The target is a DUF6521 family protein from the Alteromonadaceae, and the binder is a helical miniprotein of 94 residues. All structures here are computed, and whether a change helps or harms binding is a prediction that no experiment has checked.

Target sequence: MINLFKNEALCILCIQNFVSTYGSVDLEKVFLIPPLLFDKKARNYFKRKDTKIISVQDTVTSKSEIFVGFNEKYRDLLITTTNAVLMGIEVGLFELDEGYLVCRDPVLDSASSIGKTYSDIALASVNVARFIEEPSATLYSLLRIKI

Starting binder: SEKLKKIEEARKEIRELFKEARSSSNPRRLIAEAILVLLRLMNEIGATDEEFDKMFDWLEADDDDDEDLSLDEKIDKEQDFLEEMLDKLEKRIQ

Computed backbone of the complex, before any changes:
Amino acid sequence: MINLFKNEALCILCIQNFVSTYGSVDLEKVFLIPPLLFDKKARNYFKRKDTKIISVQDTVTSKSEIFVGFNEKYRDLLITTTNAVLMGIEVGLFELDEGYLVCRDPVLDSASSIGKTYSDIALASVNVARFIEEPSATLYSLLRIKI
Amino acid sequence: SEKLKKIEEARKEIRELFKEARSSSNPRRLIAEAILVLLRLMNEIGATDEEFDKMFDWLEADDDDDEDLSLDEKIDKEQDFLEEMLDKLEKRIQ
């Protein structure tokens, strides 16, 4: 069991950094962001400047050790991510616009220095954004997520 | 100063959230909200990289206490950390 009270806050920070950078994100793709950024192995891979995202399939096959058990990570964070999204909407951080999540009032300014962890999350988000550009159905299939 | 006033306002809001959390059926959301209040304060007053790293180290800490602590004791532990951060911010700015 991950920390009882802190996961929603960290989840909100990961999502708000991502959404504020790209303007909007399809809600079903939002649920992929925390399992890609909470796992330090995945975060460390995606943050690297020399990481190149050719396709989801290429990434999953070439870095299978990161994606083994991804469905379990996704499922473990389902409730946390749902709570983070709902809480973010409730406090005015997020807005749902026709199935897309938009950030209206980010907690942390992405332009200022906010320590190493947040910087790593921001760097990793560049490649995570490229990774999730493919259609949601393709992403869920290749990541072996069971609906 | 203006920063000290913001710290005191955030402290009051955080304390109200923890008071509500102790009587709530859903303390997780109220405590998460208190954490966001502190982070927003830290951003507004220009907390240092080291202060942010301390927050994130705490946020990412694995199972620091998954033993037999009661819910109230877990809530107390979380509030103690946020209050300590506020105290340090206040002292540095004074």
């Amino acid at each position: 069991m991950i920390n009882l009270f802190k996961n929603e806050a960290l989840c909100i920070l990961c999502i708000q950094n991502f959404v504020s950078t790209y303007g909007s994100v399809d809600l079903e793709k939002v649920f992929l962001i925390p399992p890609l950024l909470f796992d330090k192995k995945a975060r460390n891979y995606f943050k690297r400047k020399d990481t190149k995202i050719i396709s989801v399939q290429d990434t999953v096959t070439s870095k299978s050790e990161i994606f083994v058990g991804f469905n379990e990570k996704y499922r473990d964070l389902l409730i946390t991510t749902t709570n983070a999204v709902l809480m973010g909407i409730e406090v005015g951080l997020f807005e749902l616009d026709e199935g897309y999540l938009v950030c209206r009032d980010p907690v942390l300014d992405s332009a200022s220095s906010i320590g190493k962890t947040y910087s790593d999350i921001a760097l990793a988000s560049v490649n995570v954004a490229r990774f999730i550009e493919e259609p949601s159905a393709t992403l869920y299939s290749l990541l072996r997520i069971k609906i | 100063s203006e920063k000290l006033k913001k710290i005191e306002e955030a402290r009051k809001e955080i304390r109200e959230l923890f008071k509500e959390a102790r009587s709530s059926s859903n303390p997780r959301r109220l405590i998460a909200e208190a954490i966001l209040v502190l982070l927003r304060l830290m951003n507004e007053i220009g907390a240092t990289d080291e202060e942010f790293d301390k927050m994130f180290d705490w946020l990412e800490a694995d199972d620091d206490d998954d033993e037999d602590l009661s819910l109230d004791e877990k809530i107390d532990k979380e509030q103690d950390f946020l209050e300590e951060m506020l105290d340090k911010l206040e002292k540095r700015i004074q």

The site spans the target's N-terminal helix, including F5, K6 and L13, nearby helices bearing R43 and M87, and the stretch from D105 to Y118. The binder meets it with its second, third and fourth helices. Each candidate applies several swaps to the template, meaning the best design so far, and is judged against it. Residues belong to the binder unless assigned to the target.

The first candidate makes L36→E and A61→S. L36 rests against target A9, I12 and M87, while loop residue A61 grazes target N3 and K6. The pair is predicted to be strongly deleterious. S61 hydrogen-bonds to both its neighbours, but E36 only skims target I12 and V107. Placing a charge on this hydrophobic patch is the likely cost, and the template stays.

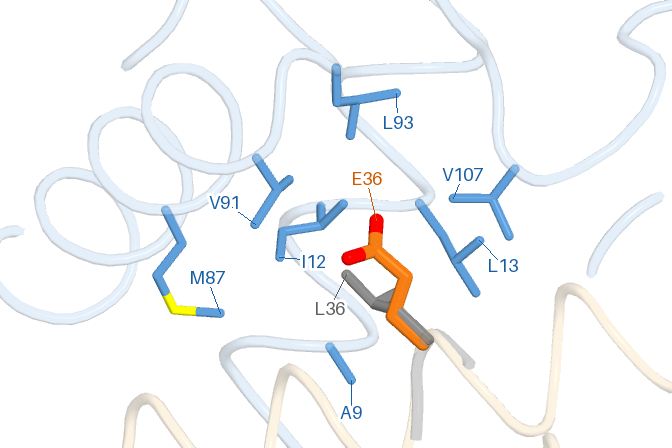
L36→E near target A9, I12 and M87, with the old side chain in gray, the new one in orange and target residues in blue. In every panel, a dashed line is a polar contact in that particular model; the text follows the consensus of the predictions, so the two can differ.

Next come N43→H and F56→Q. N43 contacts target L108, and F56 nestles among target L13, L108, T117 and Y118. Again the prediction is strongly deleterious, and the complex cannot be modelled reliably. A polar glutamine probably cannot replace the ring in that greasy pocket, although H43 may contribute.

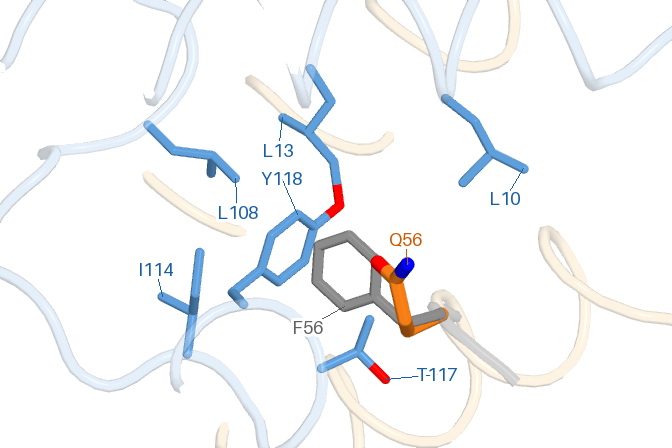
F56→Q among target L13, L108, T117 and Y118.

D49→P replaces a hydrogen-bond partner of target S113, and E60→M replaces a salt-bridge partner of target R43. This candidate is predicted to be neutral and is not kept. P49 makes only faint contact, while M60 leans on target L10, perhaps offsetting the lost polar bonds.

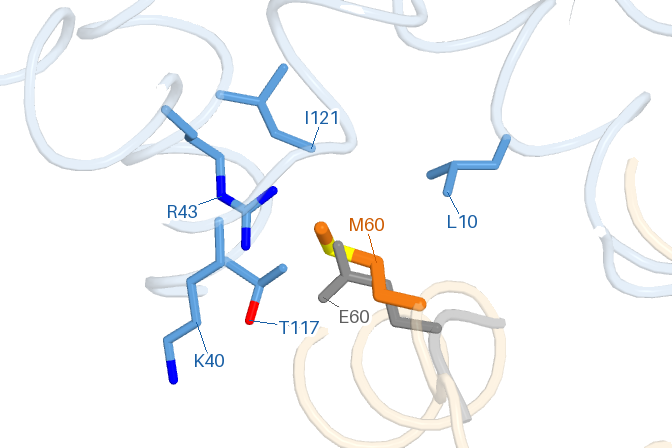
E60→M near target L10 and R43.

Helix 2 then takes I31→M, E33→P, L39→R and R40→L. I31 touches target F5, E33 grazes target M87 and V91, L39 meets target L13, and R40 pairs with target D105. The set is predicted to be severely deleterious. No dependable complex emerges, so the cause is uncertain: proline may break the helix, R39 brings charge to a nonpolar surface, and L40 cannot form a salt bridge.

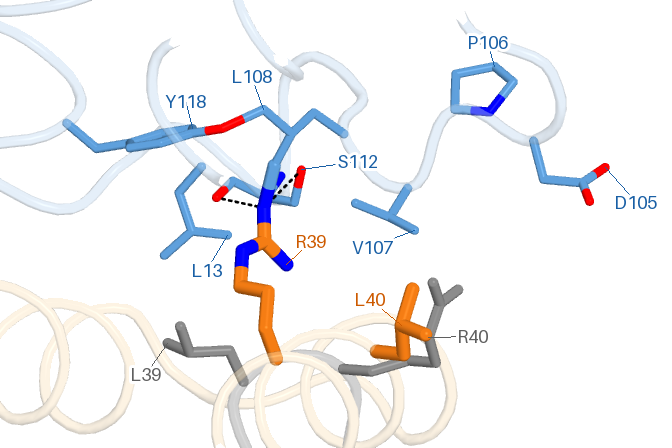
L39→R and R40→L beside target L13, D105 and V107.

Another candidate combines R29→Q, L36→I, R40→F and I75→Y. The arginines pair with target E90 and D105 respectively, L36 covers its hydrophobic patch, and I75 touches target F5. A deleterious effect is predicted. Y75 still meets target F5, but both salt bridges vanish, and I36 leaves the patch for target V107. Any of these losses could matter.

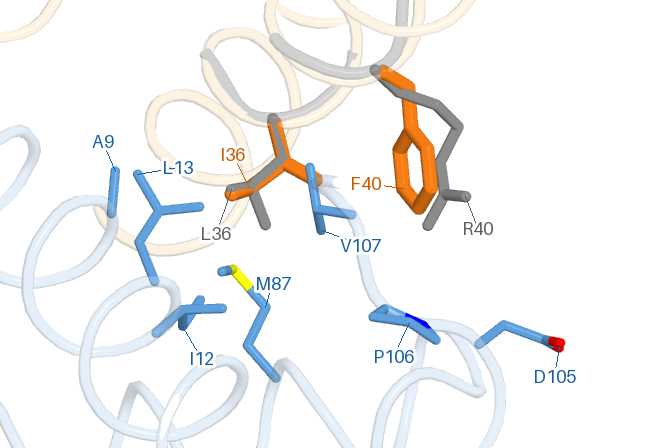
L36→I and R40→F near target I12, M87, D105 and V107.

I31→F, F52→L, E60→I and I75→Y follow. I31 and I75 flank target F5, F52 lies against target L108 and I114, and E60 pairs with target R43. These too are predicted to be deleterious. F31 and Y75 stay on target F5 and I60 finds target L10 and T117, but the salt bridge goes and L52 makes no lasting contact. Leucine may be too short here.

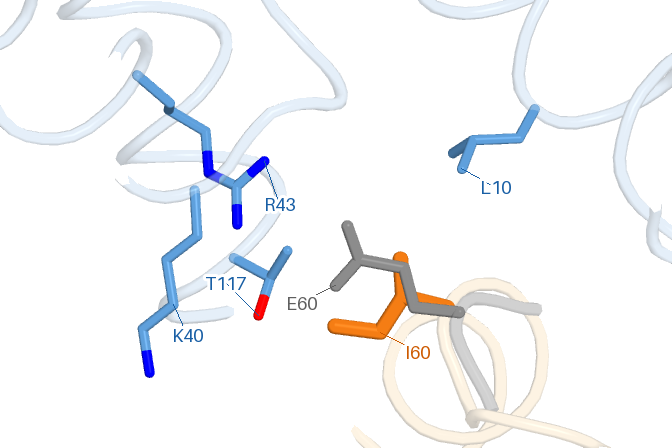
E60→I near target L10, R43 and T117.

With R29→A, L36→I, D49→P and E60→Q, the swaps affect residues touching target E90, the A9/I12/M87 patch, S113 and R43, in that order. The predicted result is deleterious. A29, P49 and Q60 make only glancing contacts, and I36 retains just target I12. The interface appears to thin at several places without enough compensation.

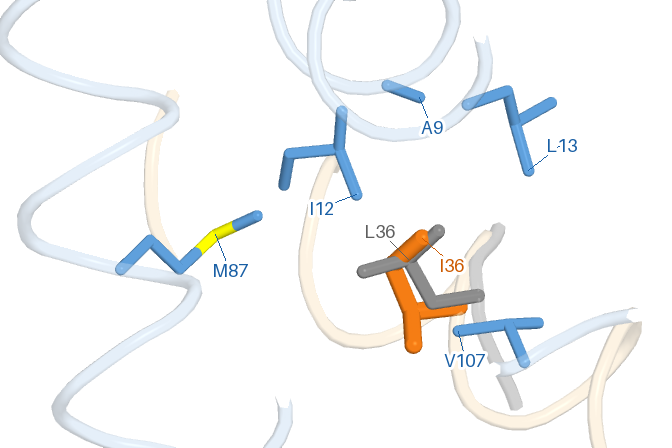
L36→I against target A9, I12 and M87.

Two conservative swaps, D49→N and I75→V, alter the contacts with target S113 and F5. They are predicted to be neutral, leaving the template unchanged. N49 hydrogen-bonds to the backbone of target I114 and G115, and V75 still reaches target F5, so both positions seem able to adapt.

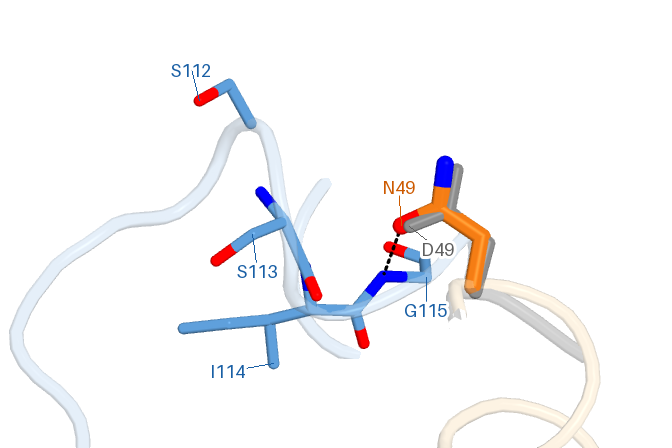
D49→N beside target S113, I114 and G115.

L36→V shortens the side chain on the hydrophobic patch, while E78→W enlarges one touching target F5. The prediction is deleterious. W78 keeps its contact, but V36 holds only target M87. Like isoleucine, valine branches close to the backbone and may lack leucine's fit, though W78 cannot be ruled out as the cause.

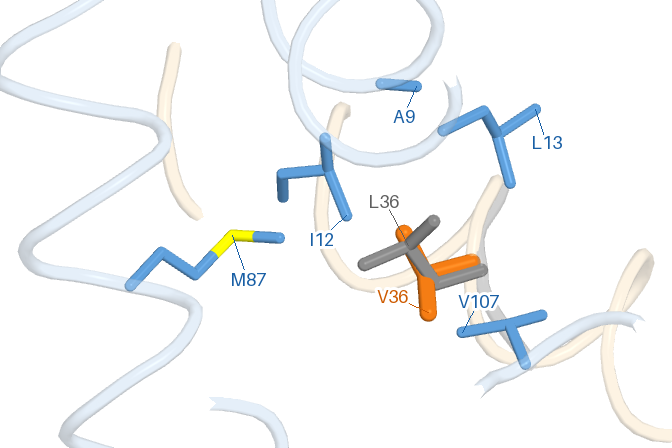
L36→V against target A9, I12 and M87.

The next candidate carries P27→K, N43→Q, D49→P and E78→F. P27 and E78 touch target F5, N43 touches target L108, and D49 bonds to target S113. Together they are predicted to be beneficial, and all four enter the template. Q43 hydrogen-bonds to the backbone of target V107 and D109, and F78 spreads over target I2, F5 and K6. K27 and P49 make slight contact. The longer amide and added ring are plausible contributors, but neither is isolated.

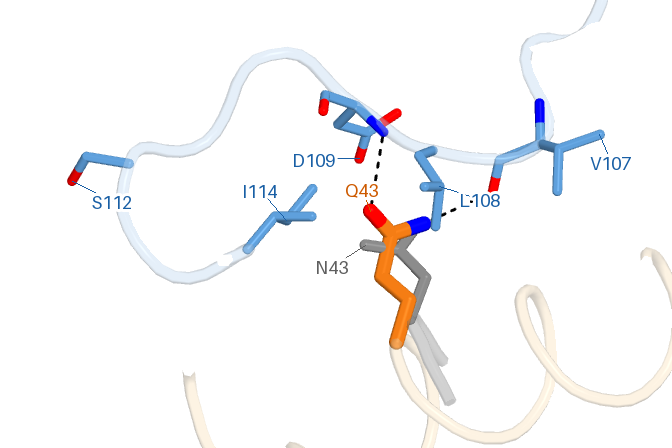
N43→Q beside target V107, L108 and D109.

In this new template, D53 hydrogen-bonds to the backbone of target K116 and T117, and D64 grazes target N3. Making D53→W and D64→F is predicted to be strongly deleterious. The complex has no trustworthy model. Aspartate suits the exposed backbone amides at a helix's start, so losing it for a bulky ring is the likelier explanation.

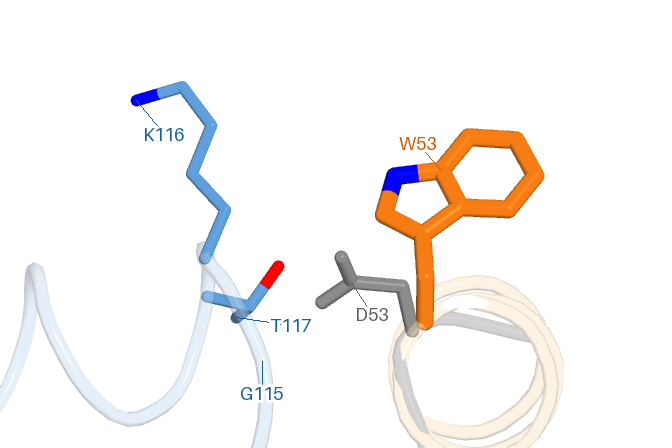
D53→W near target G115, K116 and T117, with the variant laid onto the template's pose.

K27→R changes a residue brushing target F5, and E60→D shortens one that touches target L10 and pairs with target R43. This pair is predicted to be deleterious. R27 sits more fully on target F5, and D60 forms salt bridges with target K40 and R43. However, D60 leaves target L10, and the following loop loses hydrogen bonds to target N3 and K6. Those losses may outweigh the extra charge pairing.

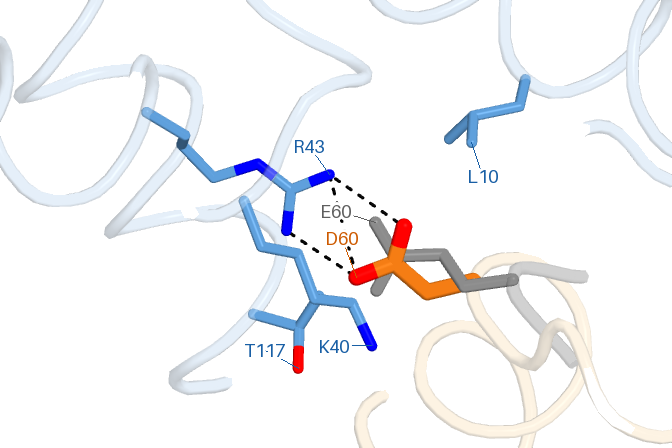
E60→D near target L10, K40 and R43.

E60→D returns alongside E33→L, L59→Q and D64→E. Besides E60's contacts, E33 touches target M87, L59 touches target K6, and D64 skims target N3. The predicted effect is heavily deleterious. The binder shifts position: L33 moves to target V91, Q59 meets target N3, K6 and N7, D60 loses its salt bridge, and E64 makes no stable contact. R29 also parts from target M87 and E90. The original fit seems disrupted, with no single swap clearly responsible.

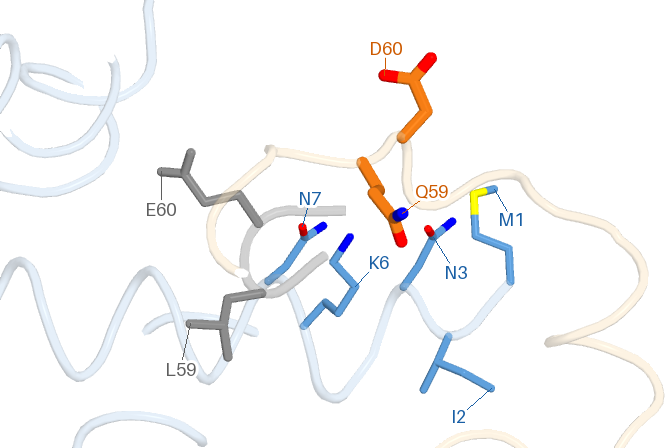
L59→Q and E60→D near target N3, K6 and N7, with the old binder laid onto the new pose.

R29→E reverses the charge paired with target E90, while L39→T shrinks the residue against target L13. The candidate is predicted to be neutral and is set aside. E29 now lies near a like charge, but T39 touches target L13, V107 and L108, and R28 regains a salt bridge to target E8. Either the gains balance the repulsion or R29's pairing is worth little.

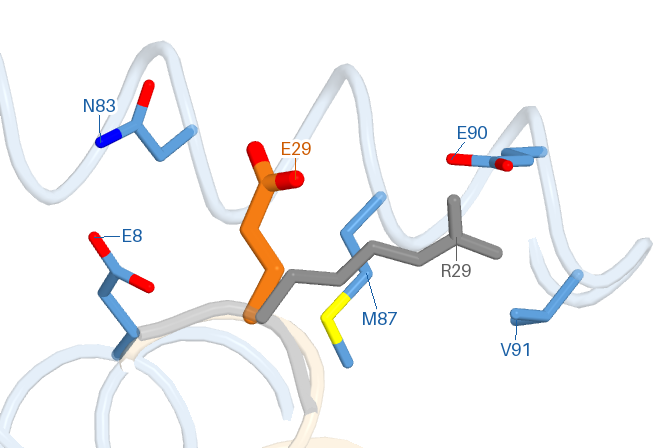
R29→E near target M87 and E90.

I31→V, I35→A, A61→S and F78→Q come next. I31 touches target F5, I35 touches target A9, A61's backbone bonds to target K6, and F78 covers target I2, F5 and K6. The net prediction is neutral, so the template stands. V31 and Q78 still meet target F5, A35 nearly loses contact, and S61 bonds to target N3 and K6. This region appears forgiving, and tolerance of S61 points further toward E36 as the first candidate's problem.

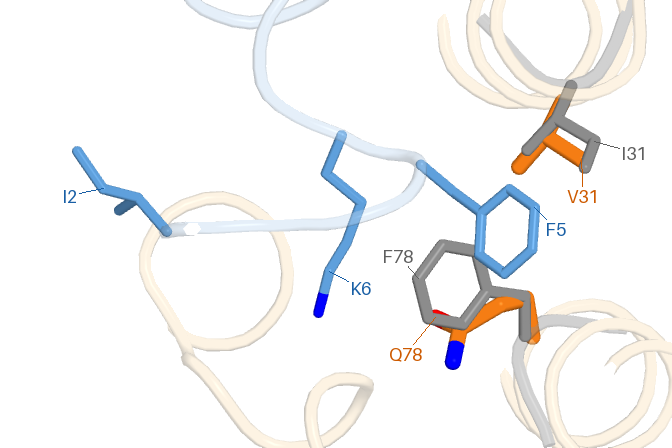
F78→Q and I31→V around target I2, F5 and K6.

L39→A trims the side chain touching target L13, and D66→L changes a loop residue with no consistent target contact. The pair is predicted to be beneficial and becomes the template. A39 only skims target V107 and L108, and L66 stays clear of the target. The contacts do not explain the gain, though a smaller residue at 39 might ease crowding.

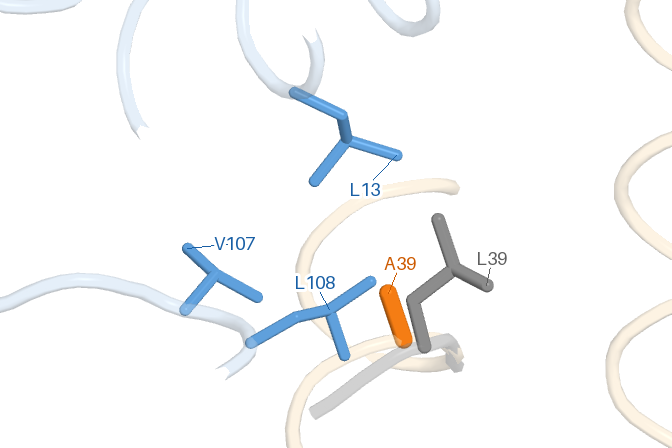
L39→A near target L13, V107 and L108.

That candidate is the best overall, with a confidently modelled interface and a predicted improvement over the start. It carries P27→K, L39→A, N43→Q, D49→P, D66→L and E78→F.

Final binder: SEKLKKIEEARKEIRELFKEARSSSNKRRLIAEAILVLARLMQEIGATPEEFDKMFDWLEADDDDLEDLSLDEKIDKFQDFLEEMLDKLEKRIQ

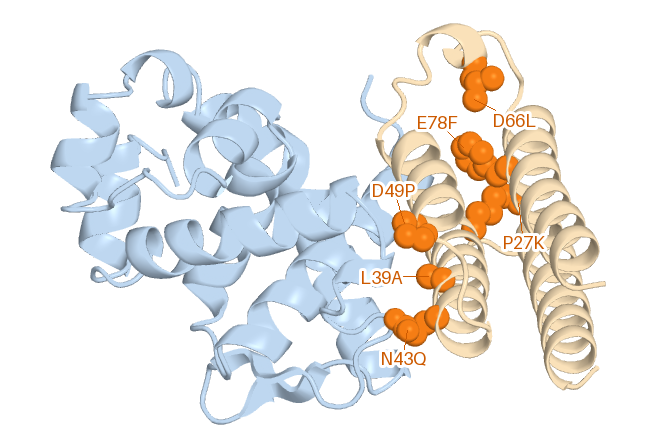
The final complex, with the target in pale blue, the binder in pale orange and side chains that differ from the start as orange spheres.

Against this target, the predictions favor a hydrophobic core of L36 on target I12 and L13, F52 on target L108 and I114, and F56 in the pocket lined by target L13, T117 and Y118. Around it, they favor polar partners: R40 for target D105, D53 for the backbone of target K116 and T117, and Q43 for the backbone of target D109. Position 60 seems to suit a long, unbranched side chain, either glutamate reaching target R43 or methionine touching target L10. Target F5 accepts varied neighbours, including F78, while positions 29 and 49 allow some latitude and 39 can be small.

The predictions argue against charged or beta-branched residues at 36, arginine at 39, bulk at 53, aspartate at 60, proline in the middle of helix 2, and loss of the rings at 52 and 56. Because every candidate combines swaps, these preferences are inferences, best supported where a pattern repeats, as it does at position 36.